Student: The target is a thioredoxin from Bacteroidota: MAEFQNILQSGKLVLVDFSAEWCGPCKMMAPVLKEVKERLGDAVTILKVDVDRNPAAARAYEVQGVPTLVLIRSGKTLWRQSGAMPAHQLMQIIQQHS

The starting binder is an antibody Fv: VH: QVQLVQSGAEVKKPGASVKVSCKASGYTFTRYALHWVRQAPGQGLEWMGNISPYKGNTNYAEKFKNRVTMTRDTSISTAYMELSRLRSDDTAVYYCARERYYLALAYWGQGTLVTVSS VL: DIVMTQSPLSLPVTPGEPASISCRSSQNLLAEFGVDLLEWYLQKPGQSPQLLIYKASNRASGVPDRFSGSGSGTDFTLKISRVEAEDVGVYYCFQDSSYPYTFGQGTKVEIK

Predicted structure:
């Protein structure tokens, strides 16, 4: 958590996956995010944030349900969506904001 | 419709322990953290700690960390706060409170008066 | 620990008059997440606290628009544009940005 704000302010494109251990659809996102990272490499930094262990982060981004994906650069939210999604869709969104 | 109903008032002697319960209803108990806040007579509010009920992980204020234990029983949607080695300055109303959708403390129990006297 | 300091601690008002309460944080609340995780609560006599404002300036559901929050970083203000009799009680600011979470000392608002 101490590095959360530093990463978001780094100028890199950051995708945050807000999740919880009780969340079934969140488990579906693990292979999606792995594929996105494998295909896009250093073009995106991916953070997984457990809302039960990091409630202040969830509060800051008004996370009301999980999974919630938020794409950020230089502290600004470029895109967000609640719910799981397939890797090809997510990669298109990331590339559109690259 | 969210309700937090706490156990009744207690009178304890110094050195004893007290265990206050908070029964939750109207929501999925395991999805939202519960916080414990106390208020000594005529004084302000003091955050003691919280518990995330799914795995039972806790965070305690330093002042209480060696004397407080927060637990839960998910089968009856109930959280507990136990404070040990009681002193007279532990006399207070103890509240449980729930976050609203990972937002502020929107739901509060009615409070439980714990009186510590010799 | 982040110390939250309220001013004034006692605020007698006449109904219909405005009221203003200050809350100062010992640390910049933007530091952790770039968002002021600062709330205001009202505790009416004999009642549990109730949420008024979250994230410094957002009114909670059901809170009248005469209540407004402002400020950022270290200095925050709660304003009541026209105090009503039902607004009496103790007002607390609260930060839930960094553990341990902390309240201000409270400001008692009462009708004179």
């Amino acid at each position: 958590m101490a590095e959360f704000q530093n990463i978001l302010q780094s100028g890199k494109l950051v995708l945050v996956d807000f999740s919880a251990e009780w969340c079934g659809p969140c488990k579906m996102m693990a292979p999606v995010l792995k594929e996105v990272k494998e295909r896009l490499g250093d073009a995106v930094t991916i953070l997984k944030v457990d809302v039960d262990r990091n409630p202040a982060a969830a509060r800051a981004y008004e996370v009301q349900g999980v999974p919630t994906l938020v794409l950020i650069r230089s502290g600004k939210t470029l895109w967000r969506q609640s719910g799981a999604m397939p890797a090809h869709q997510l990669m298109q969104i990331i590339q559109q904001h690259s | 419709q969210v309700q937090l109903v706490q156990s009744g008032a207690e009178v304890k002697k110094p050195g004893a322990s007290v265990k206050v319960s908070c029964k939750a209803s109207g929501y999925t108990f395991t999805r939202y953290a519960l916080h414990w806040v106390r208020q000594a007579p005529g004084q302000g509010l003091e955050w003691m700690g919280n518990i995330s009920p799914y795995k039972g992980n806790t965070n305690y204020a330093e002042k209480f960390k060696n004397r407080v234990t927060m637990t839960r029983d998910t089968s009856i949607s109930t959280a507990y706060m136990e404070l040990s080695r009681l002193r007279s300055d532990d006399t207070a109303v103890y509240y449980c409170a729930r976050e609203r959708y990972y937002l502020a403390l929107a739901y509060w129990g009615q409070g439980t008066l714990v009186t510590v006297s010799s | 620990d982040i110390v939250m300091t309220q001013s004034p601690l006692s605020l007698p008002v006449t109904p219909g008059e405005p009221a203003s309460i200050s809350c100062r944080s010992s640390q910049n609340l933007l530091a952790e997440f770039g968002v002021d995780l600062l709330e205001w609560y009202l505790q009416k006599p004999g009642q549990s606290p109730q949420l008024l404002i979250y994230k410094a300036s957002n009114r909670a559901s059901g809170v009248p628009d005469r209540f407004s929050g402002s400020g950022s970083g270290t200095d925050f203000t709660l304003k009541i544009s026209r105090v009503e009799a039902e607004d009496v009680g103790v007002y607390y600011c609260f930060q839930d940005s960094s553990y341990p979470y902390t309240f201000g000392q409270g400001t008692k608002v009462e009708i004179k």

How does it sit?

Tutor: The structures are computed, and every outcome is a prediction drawn from them, not a measurement. Numbering is sequential along each chain; HC and LC mark the antibody's heavy and light chains, and unmarked residues belong to the target.

The antibody straddles the helix from Pro55 to Ala60. HC Glu99 and LC Asp96 form salt bridges with Arg59, and LC Tyr101 hydrogen-bonds to it. LC Phe33, LC Val35 and LC Leu37 cover the helix's alanines, while HC Tyr54 rests against a loop at Glu21 and Trp22.

Student: What does LC Ala31→Ser do?

Tutor: It ranks worse, so the start remains the parent sequence, the best design so far. This CDR-L1 residue trades a glancing contact with Gln5 for one with Ala60, and nearby LC Phe33 leaves Met1 and meets Tyr61. These shifts don't clearly explain the drop.

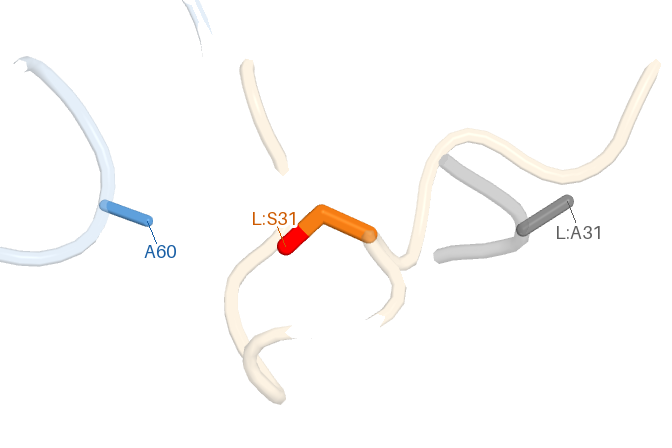
LC Ala31→Ser beside target Ala60, with the old side chain gray, the new one orange and the target blue. The close-ups each come from a single predicted structure, whose polar contacts are dashed; the text goes by what most predictions agree on, which may be fewer bonds.

Student: And HC Ala33→Leu?

Tutor: That ranks far better and is kept. Alanine has no steady contact here in CDR-H1, whereas leucine reaches Asp52 and Pro55. The longer nonpolar side chain probably fills a gap beside the proline ring.

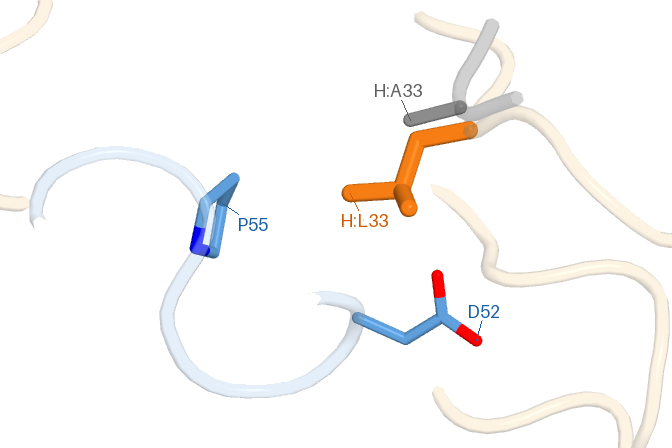
HC Ala33→Leu with target Asp52 and Pro55.

Student: What about HC Arg31→His + HC Asn57→Glu + LC Val35→Thr?

Tutor: Together they rank better and enter the parent sequence. HC His31 still lies against Trp22, and LC Thr35 against Ala60. In CDR-H2, HC Glu57 forms a salt bridge with Arg53, which asparagine only grazed, though it also nears the like-charged Glu21. The bridge is a plausible contributor, but this step isolates no single change.

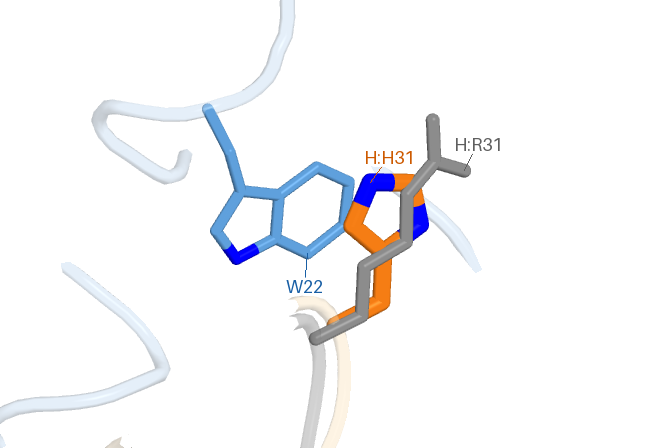
HC Arg31→His with target Trp22.

Student: How does HC Glu99→Asp fare?

Tutor: It ranks about level and isn't adopted. Either acid reaches Arg59 from CDR-H3, suggesting that the salt bridge tolerates a shorter side chain.

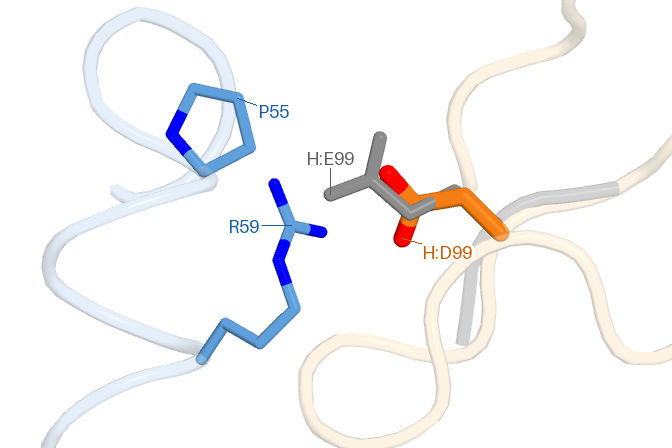
HC Glu99→Asp with target Pro55 and Arg59.

Student: And LC Gly34→Asp?

Tutor: The ranking hardly moves, so glycine stays. Both residues only brush Gln5, and the added charge finds no partner from this part of CDR-L1.

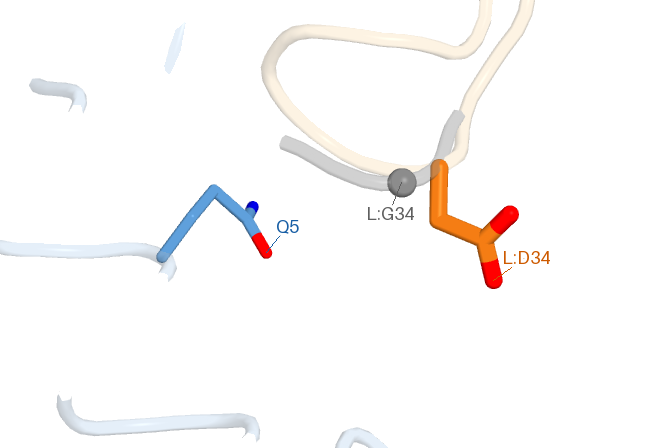
LC Gly34→Asp with target Gln5.

Student: What comes of LC Glu32→Leu?

Tutor: Roughly a tie, leaving the parent sequence alone. Glutamate skims Met1 and Gln5, while leucine settles against Ala2. Elsewhere LC Leu37 loses Ala60, so any benefit may be offset.

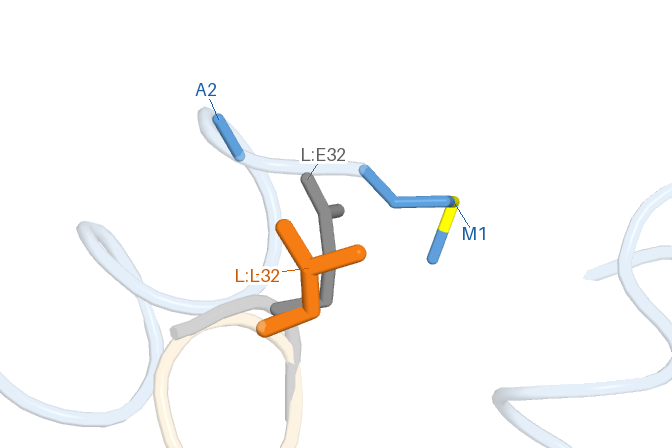
LC Glu32→Leu with target Met1 and Ala2.

Student: And its neighbor, LC Phe33→Val?

Tutor: It ranks about the same, and phenylalanine is retained. Valine gives up Phe4 but still covers Ala56, Ala57 and Ala60. A smaller hydrophobic group seems sufficient for that patch of methyl groups.

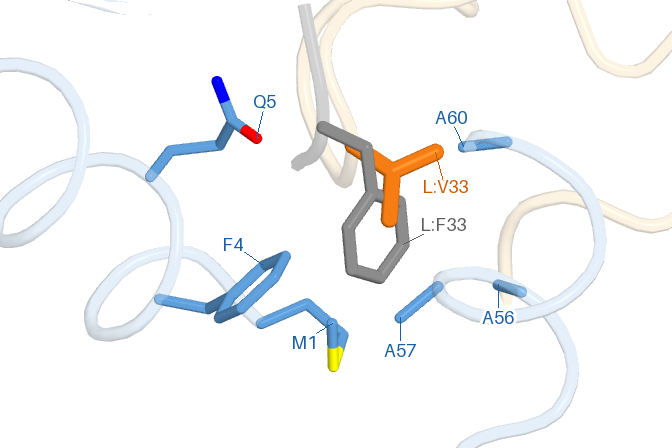
LC Phe33→Val with target Phe4, Ala56, Ala57 and Ala60.

Student: What about HC Ser52→His + LC Tyr54→Gly + LC Tyr101→Trp?

Tutor: This step ranks far worse and is discarded. In the parent sequence, HC Ser52 grazes Asp52, framework residue LC Tyr54 grazes Glu62, and LC Tyr101 hydrogen-bonds to Arg59. The variant can't be placed reliably on the target, so there are no new contacts to explain the loss.

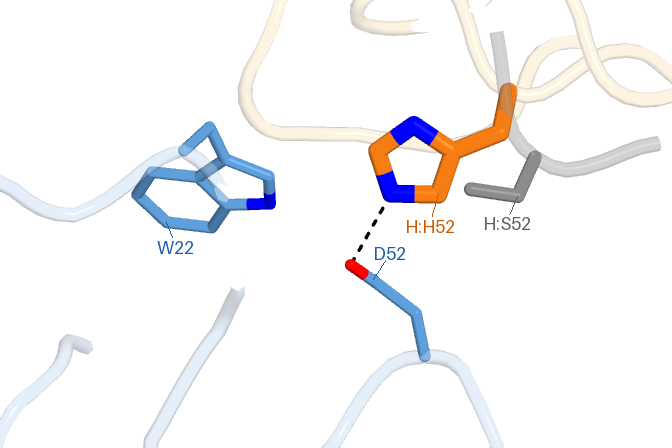
HC Ser52→His with target Trp22 and Asp52.

Student: How about HC His31→Arg + HC Glu57→Asp + HC Glu99→Asp?

Tutor: The trio ranks worse and is dropped. HC Arg31 keeps the Trp22 contact and HC Asp99 the Arg59 bridge, but HC Asp57 loses the salt bridge to Arg53. Since HC Asp99 alone is neutral, the shorter reach of HC Asp57 is a reasonable suspect, though HC Arg31 may contribute.

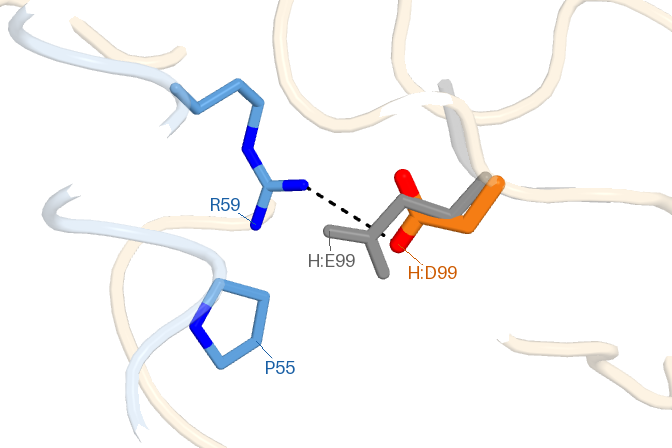
HC Glu99→Asp with target Pro55 and Arg59.

Student: And HC Leu33→Arg + HC Tyr54→Phe + LC Tyr101→Trp?

Tutor: Far worse than the parent sequence, which stands. HC Arg33 gains a salt bridge and a hydrogen bond to Asp52 but gives up leucine's packing on Pro55. HC Phe54 preserves the Glu21 and Trp22 contacts. LC Trp101 touches Arg59 without tyrosine's hydrogen bond. The losses may outweigh the new charge pair, but their shares can't be separated.

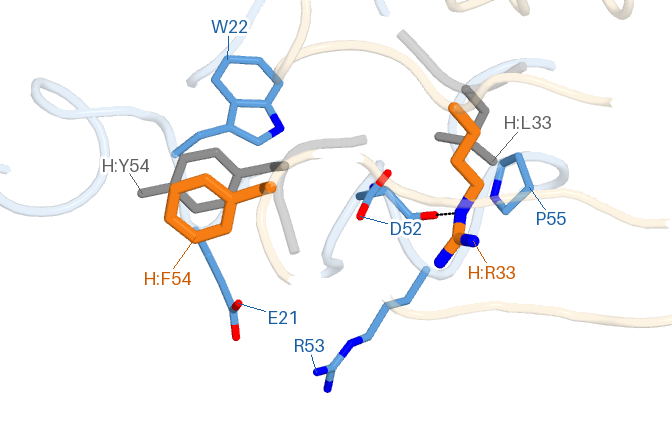
HC Tyr54→Phe + HC Leu33→Arg with target Glu21, Trp22, Asp52 and Pro55.

Student: What does HC Ser52→Ile + HC Glu99→Asp + HC Tyr101→Thr give?

Tutor: A better ranking, and a new parent sequence. HC Ile52 packs against Asp52 and Arg53, where serine scarcely reached, and HC Asp99 maintains the Arg59 bridge. HC Thr101 exchanges tyrosine's contacts with Val63 and Gln64 for Ala58 and a backbone-to-backbone hydrogen bond with Arg59. Fuller packing in CDR-H2 and a closer CDR-H3 backbone may both help.

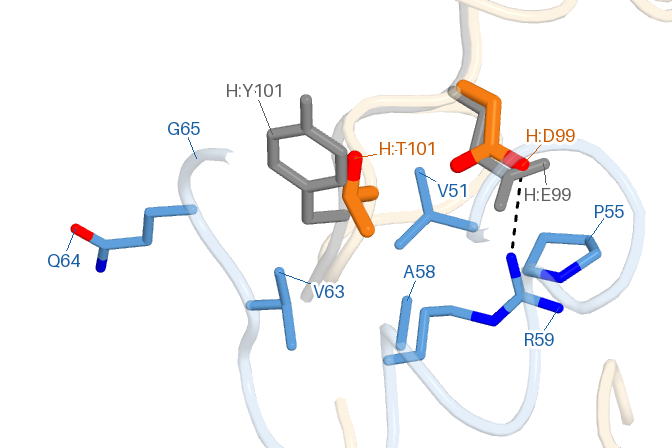
HC Tyr101→Thr + HC Glu99→Asp with target Ala58, Arg59, Val63 and Gln64.

Student: And LC Ala31→Leu?

Tutor: The ranking is essentially unchanged, so alanine stays. Despite its length, leucine only skims Ala2 and Gln5, just as alanine does.

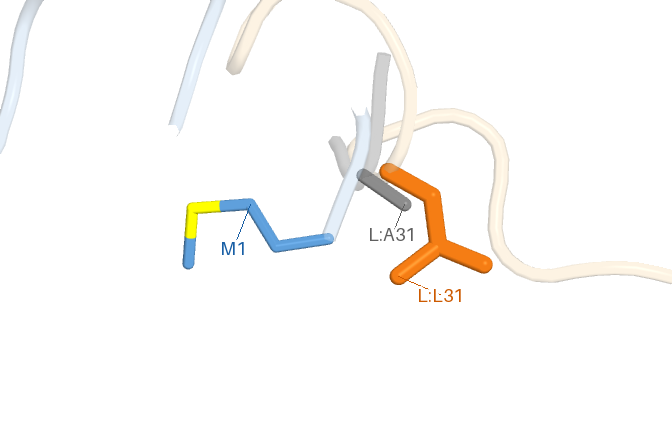
LC Ala31→Leu with target Met1.

Student: What about HC Leu33→Phe + HC Tyr102→Arg + LC Tyr99→Asp?

Tutor: That combination ranks far worse and isn't kept. HC Phe33 still meets Asp52 and Pro55. HC Tyr102 in this parent sequence lies against Arg59, Glu62 and Gln64, hydrogen-bonding to Gln64; arginine turns instead to Val51 and Ala58 and bridges to Asp52. LC Asp99 loses tyrosine's faint touch on Pro55. Meanwhile HC Ile52 parts from Arg53, and positive HC Lys55 approaches it. The new salt bridge apparently can't pay for this rearrangement.

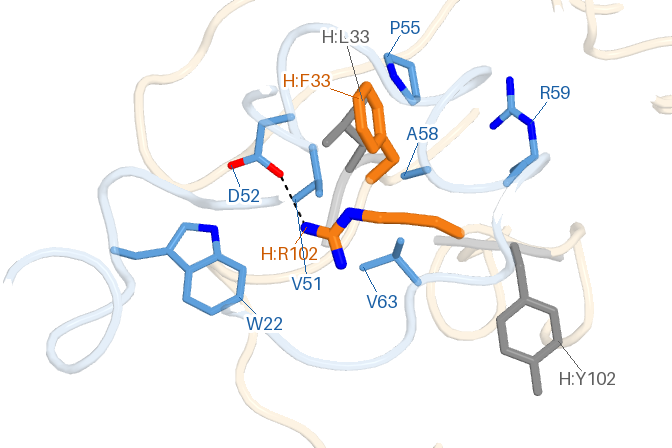
HC Tyr102→Arg + HC Leu33→Phe with target Val51, Asp52, Pro55, Ala58 and Arg59.

Student: How does LC Leu37→Tyr do?

Tutor: On its own it ranks far worse, so leucine remains. Leucine fits against Ala56, Arg59 and Ala60. Tyrosine keeps only Ala56, adding a hydrogen bond to its backbone. HC Leu33 also loses Pro55, and LC Lys55 its hydrogen bond to the Ala60 backbone. The bulky ring probably disturbs how both chains seat the helix.

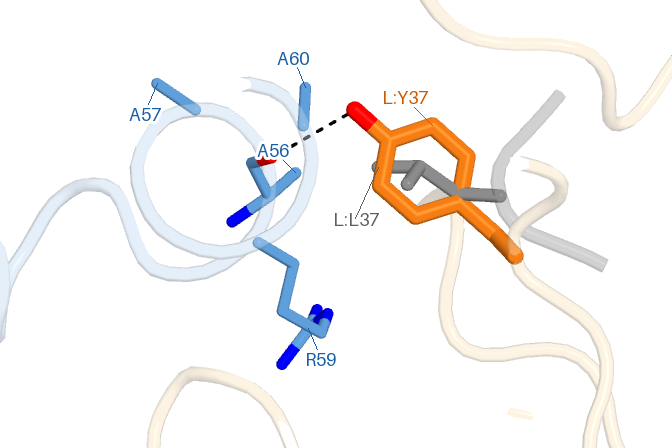
LC Leu37→Tyr with target Ala56, Ala57, Arg59 and Ala60.

Student: And HC Lys55→Arg + HC Tyr102→Trp + LC Tyr101→Gly?

Tutor: These rank worse, and the parent sequence holds. HC Arg55 retains lysine's salt bridge to Glu21 but nears the positive Arg53. HC Trp102 covers Glu62, Val63 and Gln64 without the Gln64 hydrogen bond or the Arg59 contact. In CDR-L3, LC Gly101 no longer reaches Arg59, and LC Asp96 loses its backbone hydrogen bond there. A looser hold on Arg59 is one likely cost.

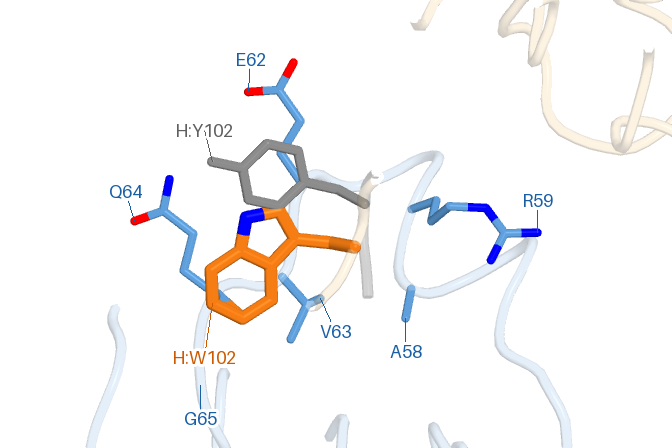
HC Tyr102→Trp with target Arg59, Glu62, Val63 and Gln64.

Student: What about HC Thr101→Tyr + LC Glu32→Tyr + LC Leu37→Tyr?

Tutor: The result ranks far worse and is set aside. HC Tyr101 returns to Val63 and Gln64, losing the backbone bond to Arg59. LC Tyr32 gives up Met1 and only brushes Gln5. LC Tyr37 again loses Arg59 and Ala60, and given its effect alone, it could account for much of the drop.

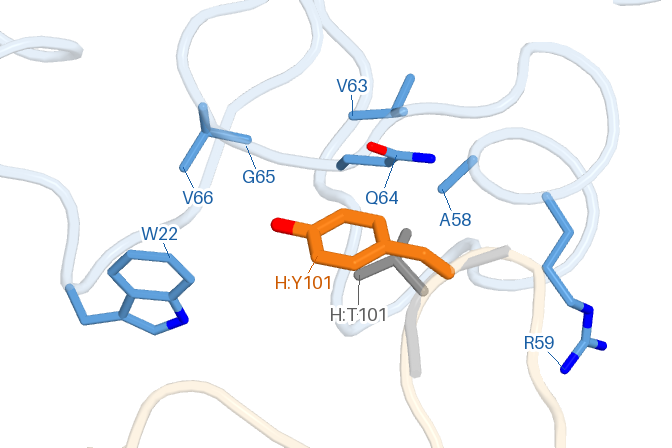
HC Thr101→Tyr with target Ala58, Arg59, Val63 and Gln64.

Student: Which design comes out best overall?

Tutor: The one carrying HC Arg31→His + HC Ala33→Leu + HC Ser52→Ile + HC Asn57→Glu + HC Glu99→Asp + HC Tyr101→Thr + LC Val35→Thr. It ranks far better than the start, with a confidently predicted interface.

Its sequence is: VH: QVQLVQSGAEVKKPGASVKVSCKASGYTFTHYLLHWVRQAPGQGLEWMGNIIPYKGETNYAEKFKNRVTMTRDTSISTAYMELSRLRSDDTAVYYCARDRTYLALAYWGQGTLVTVSS VL: DIVMTQSPLSLPVTPGEPASISCRSSQNLLAEFGTDLLEWYLQKPGQSPQLLIYKASNRASGVPDRFSGSGSGTDFTLKISRVEAEDVGVYYCFQDSSYPYTFGQGTKVEIK

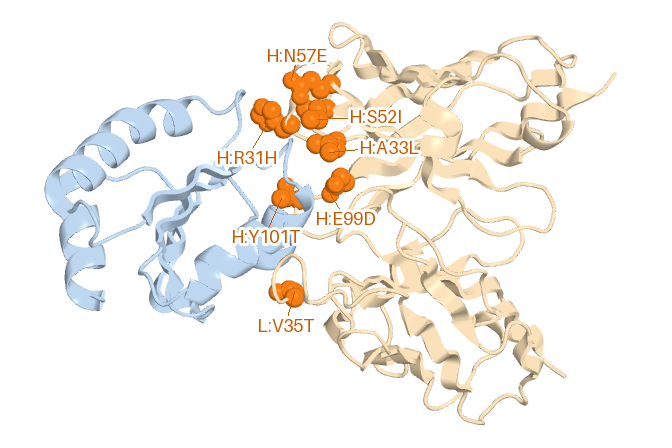
The whole final complex, with the target pale blue, the binder pale orange and side chains that differ from the start as orange spheres.

Student: So what does this target want from a binder?

Tutor: The predictions favor surrounding Arg59 with LC Asp96, the hydroxyl of LC Tyr101 and either acid at HC 99. They favor medium-sized nonpolar side chains against the helix, with HC Leu33 and LC Leu37 best supported by single changes. From combined changes, and so less certainly, they favor a branched hydrophobic residue at HC 52, an acid at HC 57 long enough to reach Arg53, a compact threonine at HC 101 and tyrosine at HC 102.

The changes tried at LC 31 to 34 offer no gain. Avoid a bulky ring at LC 37, and be wary of stripping hydrogen bonds from Arg59 or trading established packing for a salt bridge to Asp52.